# Fitting a nanobody to a helical ANTAR surface

A surface that mixes oily and charged side chains poses a double problem: a binder must shield the hydrocarbon from water while leaving the charges with suitable partners. The largely helical site studied here, on an ANTAR domain-containing protein from Blastococcus, is such a surface. Every structure and binding effect below is computed, and none is measured.

Target: MVDPTGASEDEVAQLRRELGMVTRQAAHLERALASNRRIGVAVGIVMERHKVTADDAFGVLVKLSMERNEKLRDVAERIVGTGELPRPG

Starting nanobody: QVKLEESGGGLVQAGRSLRLSCAASEHDFIDYAFGWFRQAPGKERESVAVITDGGDFTSYADSVKGRFTISRDNAKKTLYLQMNSLKPEDTAVYYCAAINVYPDDEPSWGQGTQVTVSS

Structure prediction before any mutation:
Amino acid sequence: MVDPTGASEDEVAQLRRELGMVTRQAAHLERALASNRRIGVAVGIVMERHKVTADDAFGVLVKLSMERNEKLRDVAERIVGTGELPRPG
Amino acid sequence: QVKLEESGGGLVQAGRSLRLSCAASEHDFIDYAFGWFRQAPGKERESVAVITDGGDFTSYADSVKGRFTISRDNAKKTLYLQMNSLKPEDTAVYYCAAINVYPDDEPSWGQGTQVTVSS
Repeated sequence: MVDPTGASEDEVAQLRRELGMVTRQAAHLERALASNRRIGVAVGIVMERHKVTADDAFGVLVKLSMERNEKLRDVAERIVGTGELPRPG
Repeated sequence: QVKLEESGGGLVQAGRSLRLSCAASEHDFIDYAFGWFRQAPGKERESVAVITDGGDFTSYADSVKGRFTISRDNAKKTLYLQMNSLKPEDTAVYYCAAINVYPDDEPSWGQGTQVTVSS
């Protein structure tokens, strides 16, 4: 005989935590998708200018983001907008 | 934002080794790229080593290549910097940095750990 309520208080609390995590991840992915076009163009510019793989080019963007204390999207937009790369370090 | 805490700094003789750790307090550790930066007195902060979220890309400053190794342990949510053959020029405050590789986050920084290399 199953419990008519279907869930204990512990189960509800766990489901709330899980829902919170999934909701945050979904919002994060949605923002990432909205900016992916610019990041992808920047990766392509770096790949061509330095003749490196996409993974290496992405690593360059990550390094620049940390060095400049800027969001990854903002670094990408600067590269796309100027066509110039800072010196690799 | 992820919270970062460095440890493992201290005073060490030139030629010796030291390992720095950076503990991250975030569930989504695997979504972050990390780096180690350092700042000597009177100088600007400089990149020492970077590792991407997948670990496929690592980068090192020329001055530390062959001596320092960045690594990550996703299960322990910890970033490491192994520093071998230390030189007095390596003396600095060392900071770990993290960035979520999905857009809209600024990099996060730890408070720093002092490394002093004596002659």

Numbering is sequential along each chain, without antibody conventions. The nanobody meets the site with all three CDR loops and part of its framework. Each mutant is made from the running best and compared with it.

## 1. p.Ala33Leu/p.Phe34Val/p.Val101Gly/p.Pro103Arg

When these substitutions enter the starting design, predicted binding declines, and they are dropped. Binder Ala33 originally rests against target Val62, and binder Val101 against target Phe58. Leucine may crowd the first contact and glycine give up the second, but without a reliable pose neither can be blamed.

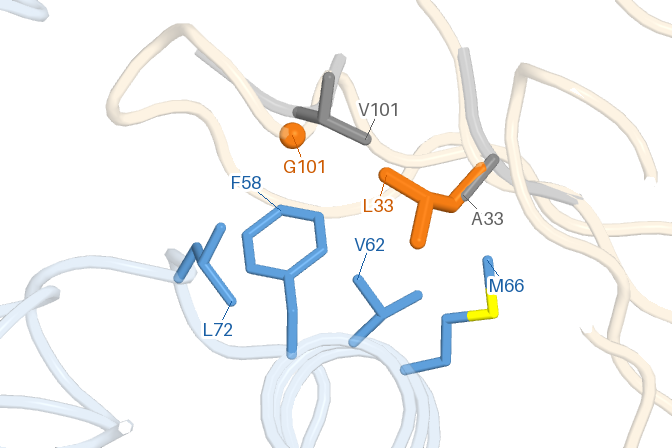
p.Ala33Leu and p.Val101Gly laid onto the earlier pose, with old side chains gray, new ones orange, and target Phe58, Val62, Met66 and Leu72 blue. Dashes in these pictures mark polar contacts in a single prediction; a bond that most other predictions lack is treated as absent in the text.

## 2. p.Phe57Tyr

The p.Phe57Tyr variant performs on par with the running best in the model and is not kept. Either CDR2 ring lies against target Asp56 and Gly59, so the added hydroxyl apparently contributes little.

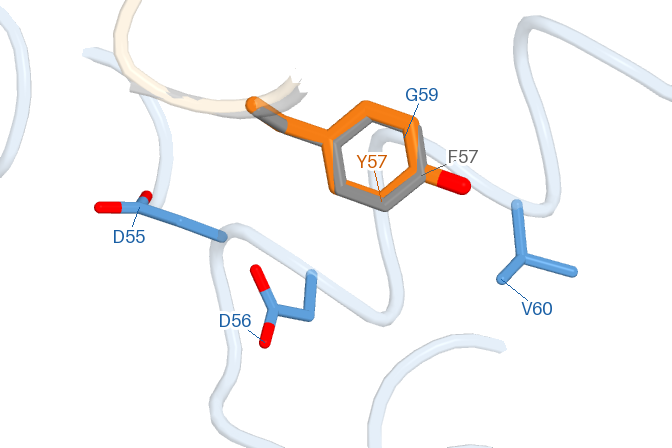
p.Phe57Tyr near target Asp56 and Gly59, with the old binder laid onto the new pose.

## 3. p.Ala33Phe/p.Asn100Gln/p.Pro103Ala/p.Asp104Trp

Predicted affinity after this combination is reduced, and it is discarded. Binder Asp104 in CDR3 starts with salt bridges to target Arg31 and Arg73, which tryptophan cannot form. Position 33 also grows beside target Val62. Either could hurt, but the mutant's placement is too uncertain to say.

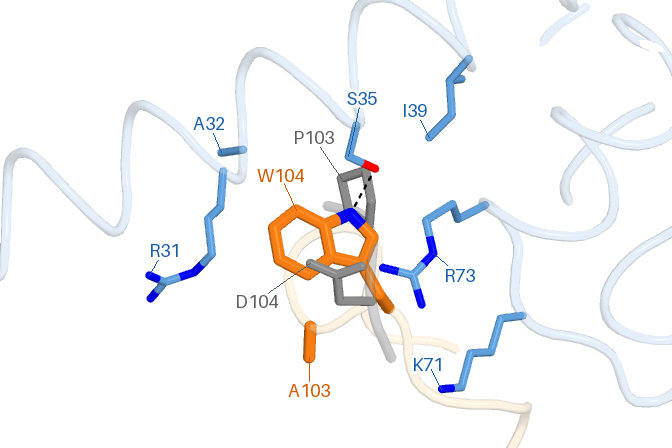
p.Asp104Trp and p.Pro103Ala with target Arg31, Ser35, Lys71 and Arg73.

## 4. p.Asp105Thr

The p.Asp105Thr variant is predicted to bind about as well and is not retained. This CDR3 aspartate only grazes target Lys71, and threonine grazes Lys71 and Leu72. Binder Tyr102 also loses its contact with target His28, suggesting that neither that contact nor the charge at 105 is essential.

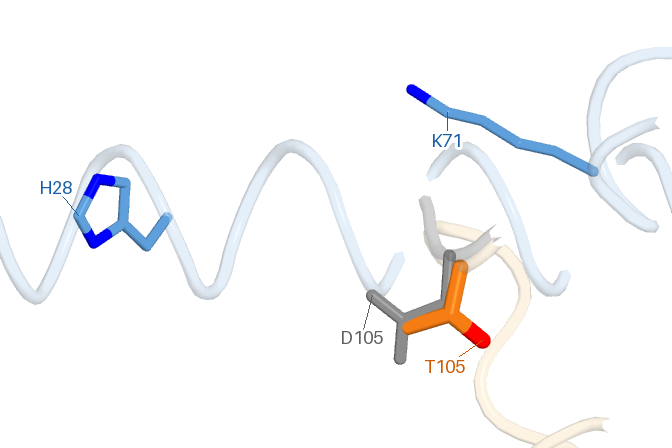
p.Asp105Thr with target His28 and Lys71.

## 5. p.Gly54Asn

Against the running best, p.Gly54Asn likely wins on predicted binding and is carried forward. Glycine at this CDR2 position has no consistent target contact, whereas asparagine just reaches target Asp55. An amide suits a carboxylate neighbor, although so faint a contact only partly explains the gain.

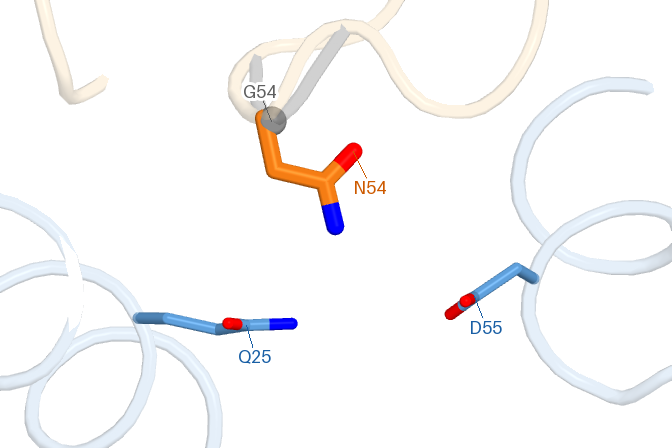
p.Gly54Asn near target Gln25 and Asp55, with the old binder laid onto the new pose.

## 6. p.Asp56Asn

On this prediction, p.Asp56Asn would make binding stronger, and it joins the running best. Binder Asp56 in CDR2 holds a negative charge close to target Asp55. Asparagine, similar in shape but neutral, nestles against Asp55 and hydrogen-bonds to it, and binder Asn54 now does likewise with its own amide. The gain plausibly comes from exchanging repulsion for hydrogen bonding.

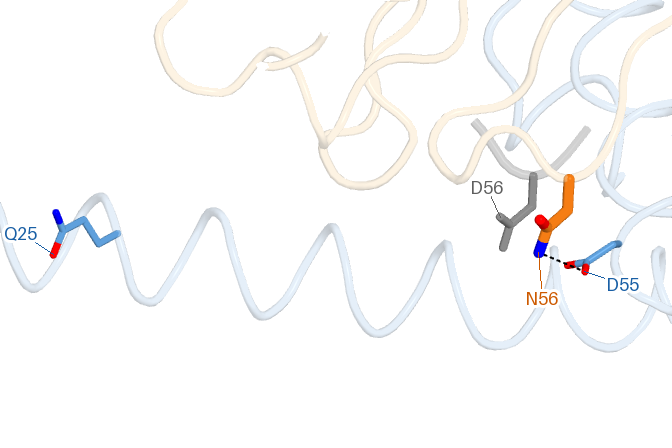
p.Asp56Asn with target Gln25 and Asp55.

## 7. p.Thr52Ile

When p.Thr52Ile is introduced, predicted binding declines sharply, so threonine stays. Binder Thr52 lightly touches target Phe58, Gly59 and Val62. Isoleucine presses more firmly on Phe58 and Val62, but binder Asn54 and Asn56 lose their hydrogen bonds to target Asp55. The extra bulk may displace CDR2, so that a better local contact costs the loop its fit.

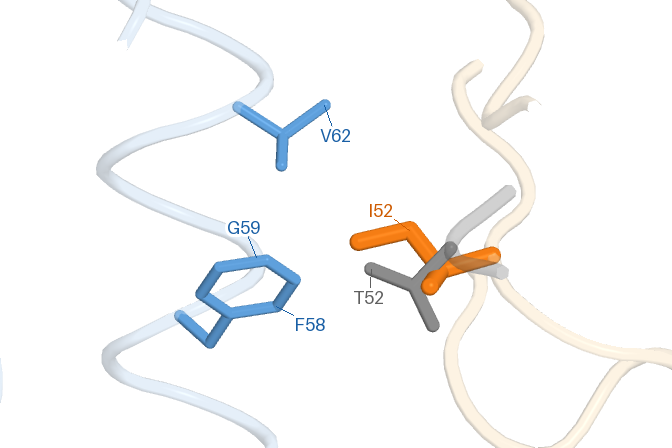
p.Thr52Ile with target Phe58, Gly59 and Val62.

## 8. p.Phe34Tyr/p.Gly35Met/p.Asn56Ser/p.Asp105Pro

This variant performs far worse than the running best in the model and is set aside. Binder Phe34 and Gly35 in CDR1 skim target Met66, where methionine at 35 would need much more room. Serine at 56 might fall short of target Asp55. No dependable pose emerges to test either idea.

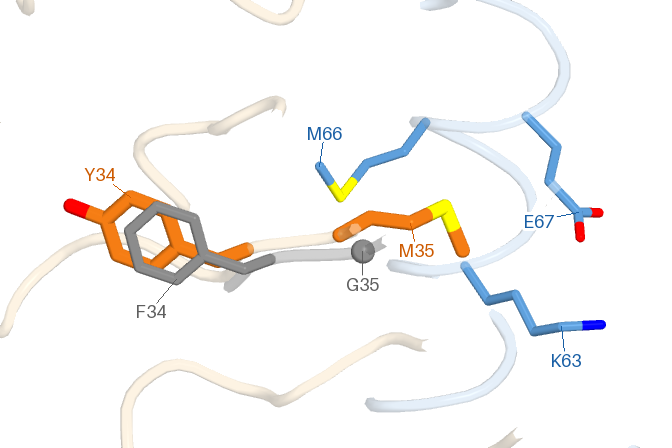
p.Gly35Met and p.Phe34Tyr with target Lys63, Met66 and Glu67.

## 9. p.Pro103Ile

Predicted affinity after p.Pro103Ile is improved, and the substitution is kept. Neither residue makes a lasting target contact, so contacts do not explain the result. Removing proline's backbone constraint may let CDR3 settle differently.

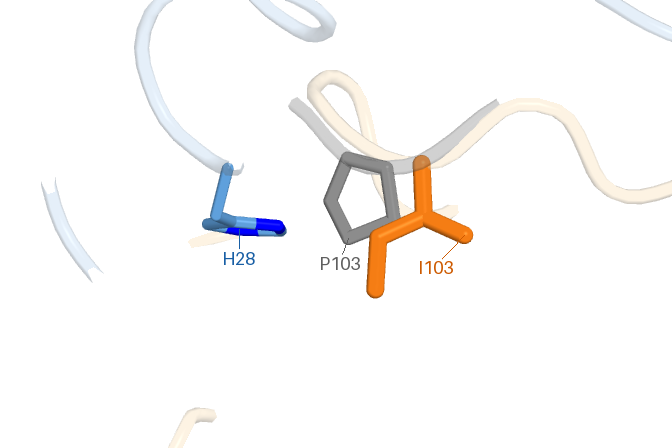
p.Pro103Ile with target His28.

## 10. p.Tyr102Gln

The p.Tyr102Gln variant is expected to bind about as well and is not adopted. Both side chains merely brush target Ala32, suggesting that the aromatic ring at this CDR3 position now does little work.

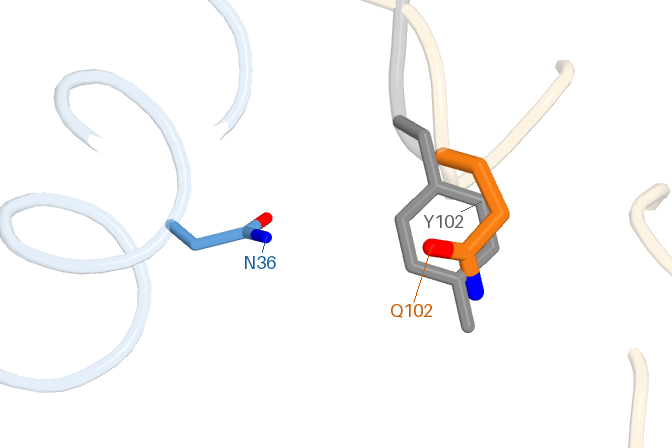
p.Tyr102Gln with target Asn36.

## 11. p.Ile99Val

Against the running best, p.Ile99Val likely ties on predicted binding, and isoleucine remains. Binder Ile99 in CDR3 lies against target Met66 and Leu72. The shorter valine keeps only Met66, apparently enough for a nonpolar side chain here.

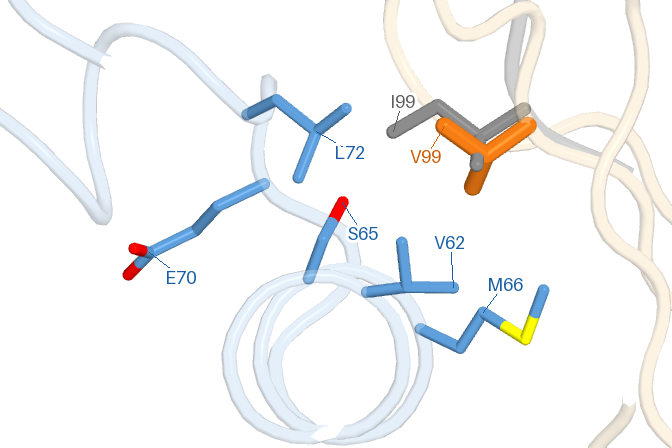
p.Ile99Val with target Val62, Met66 and Leu72.

## 12. p.Asn54Arg/p.Asn56Leu/p.Phe57Glu/p.Pro107Leu

On this prediction, these substitutions would make binding much weaker, and none is kept. Leucine cannot reproduce the side-chain hydrogen bond from binder Asn56 to target Asp55. Glutamate puts negative charge where binder Phe57 meets target Asp56, and binder Pro107, which rests on target Asn69 and Glu70, is also replaced. With no trustworthy pose, these remain only candidate causes.

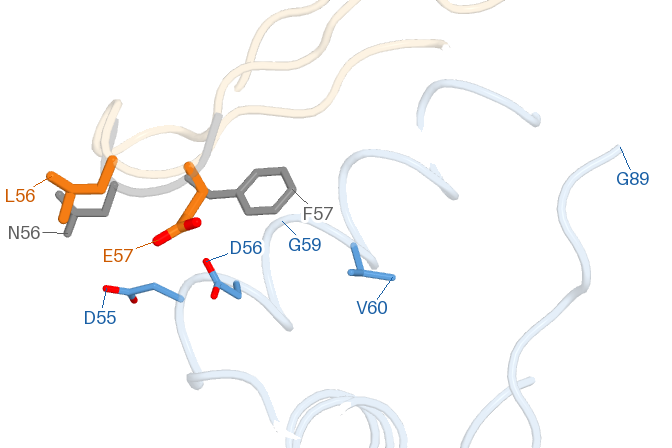
p.Phe57Glu and p.Asn56Leu with target Asp55, Asp56 and Gly59.

## 13. p.Phe57Tyr

When p.Phe57Tyr is introduced into the current running best, predicted binding holds steady, and phenylalanine stays. The ring again covers target Asp56 and Gly59. Even with asparagines now nearby in CDR2, the hydroxyl seems to add nothing.

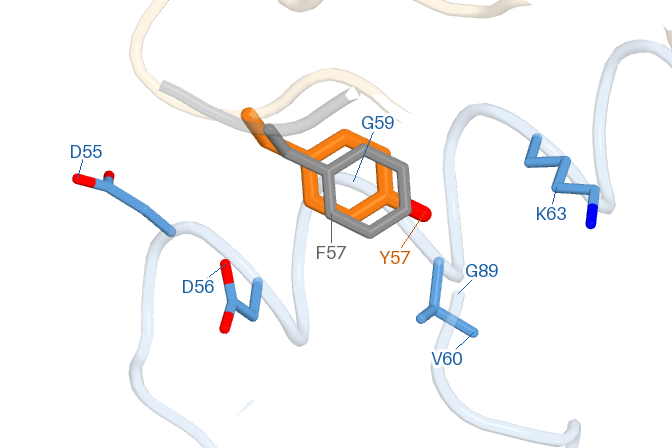
p.Phe57Tyr with target Asp55, Asp56, Gly59 and Lys63.

## 14. p.Asp104Asn

The p.Asp104Asn variant performs on par with the running best in the model and is not carried forward. In the current pose, binder Asp104 leans against target Arg73 without its earlier salt bridges. Asparagine contacts target Lys71 and Arg73 and hydrogen-bonds to the Arg73 backbone, perhaps compensating for the lost charge.

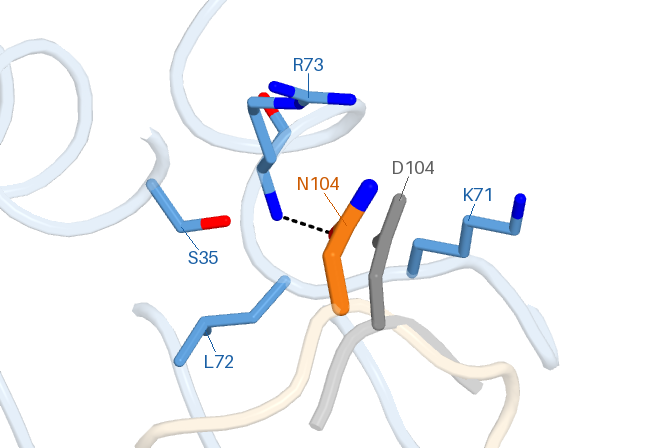
p.Asp104Asn with target Lys71, Leu72 and Arg73.

## 15. p.Phe57Trp

Predicted affinity after p.Phe57Trp is essentially unchanged, so the running best stands. The larger ring keeps target Asp56 and Gly59 and extends to Asp55, Val60 and Lys63. However, binder Asn56 loses its hydrogen bond and close contact with target Asp55. The gain and loss may cancel.

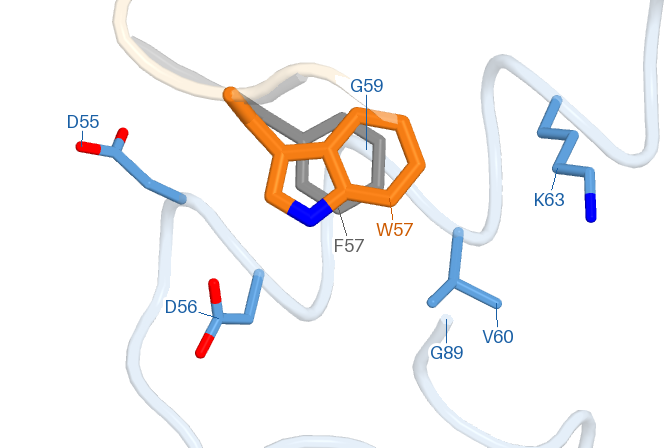
p.Phe57Trp with target Asp55, Asp56, Gly59, Val60 and Lys63.

## 16. p.Phe34His/p.Asp53Phe/p.Ile99Val/p.Tyr102His

This variant is predicted to bind much worse and is discarded. The histidines keep their predecessors' faint contacts, position 34 with target Met66 and position 102 with target Ala32. Binder position 53 loses a light touch on target Phe58, and Val99 again misses target Leu72. Since p.Ile99Val alone ties, the other substitutions or their combination are probably responsible, though these small contact changes do not explain so large a drop.

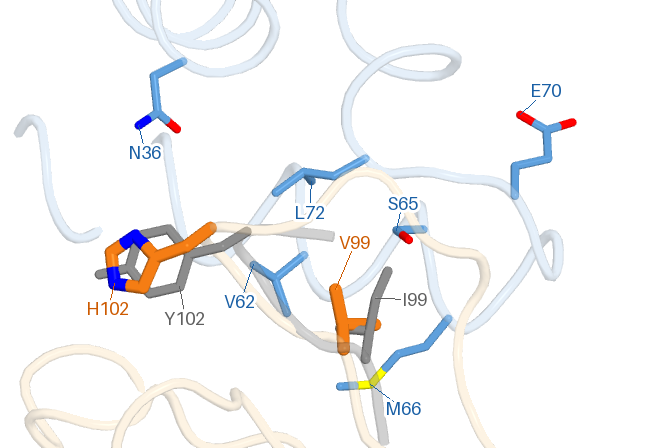
p.Ile99Val and p.Tyr102His with target Asn36, Met66 and Leu72.

## 17. p.Ala33Ser/p.Phe34Leu/p.Asp105Glu/p.Glu106Pro

Against the running best, this combination likely wins on predicted binding and is kept. The substituted positions retain their target partners: Ser33 rests on Val62, Leu34 skims Met66, Glu105 grazes Lys71, and Pro106 lies against Lys71.

The gains appear elsewhere. Binder Thr52 now sits against target Phe58, and binder Val101 reaches target Ile39 and Leu72. The loops may be seating more closely on the nonpolar patch, but no single substitution can be credited.

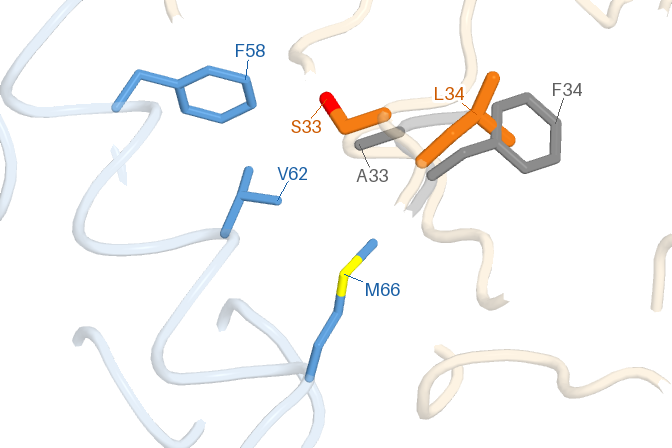
p.Ala33Ser and p.Phe34Leu with target Phe58, Val62 and Met66.

## What the predictions favor

The overall best is mutant 17, which carries p.Ala33Ser/p.Phe34Leu/p.Gly54Asn/p.Asp56Asn/p.Pro103Ile/p.Asp105Glu/p.Glu106Pro. It is predicted to bind far better than the starting nanobody, with a confidently modelled interface.

Final nanobody: QVKLEESGGGLVQAGRSLRLSCAASEHDFIDYSLGWFRQAPGKERESVAVITDNGNFTSYADSVKGRFTISRDNAKKTLYLQMNSLKPEDTAVYYCAAINVYIDEPPSWGQGTQVTVSS

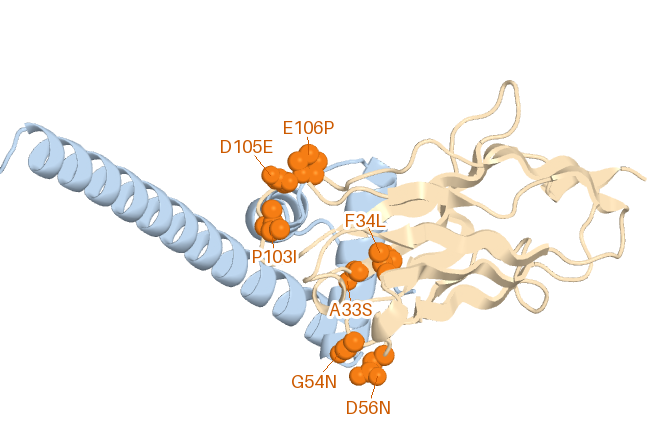
The final complex, with the target pale blue, the binder pale orange, and side chains that differ from the start as orange spheres.

The predictions favor close coverage of the target's nonpolar patch: Ile39, Phe58, Val62, Met66 and Leu72. Compact binder side chains at 33, 52, 97, 99 and 101 supply much of it, helped by framework Phe37. Position 99 accepts isoleucine or valine.

Near target Asp55, they favor neutral hydrogen-bond donors, represented by binder Asn54 and Asn56. Binder position 57 accepts any of the three aromatic rings tested over target Asp56 and Gly59. In CDR3, isoleucine is preferred to proline at 103, for reasons the contacts leave open.

At the basic edge, binder Asp104 forms salt bridges with target Lys71 and Arg73 in the final model, although asparagine serves about as well in an earlier background. Binder Pro106 meets target Lys71, Pro107 lies along Met66, Asn69 and Glu70, and Trp109 hydrogen-bonds to Asn69. These contacts are not tested individually.

The clearest things to avoid are a negative charge at binder position 56 and isoleucine's extra bulk at 52. Large residues at 33 or 35 and glutamate at 57 also merit caution, but they appear only in combinations predicted to weaken binding, so their individual costs are unknown.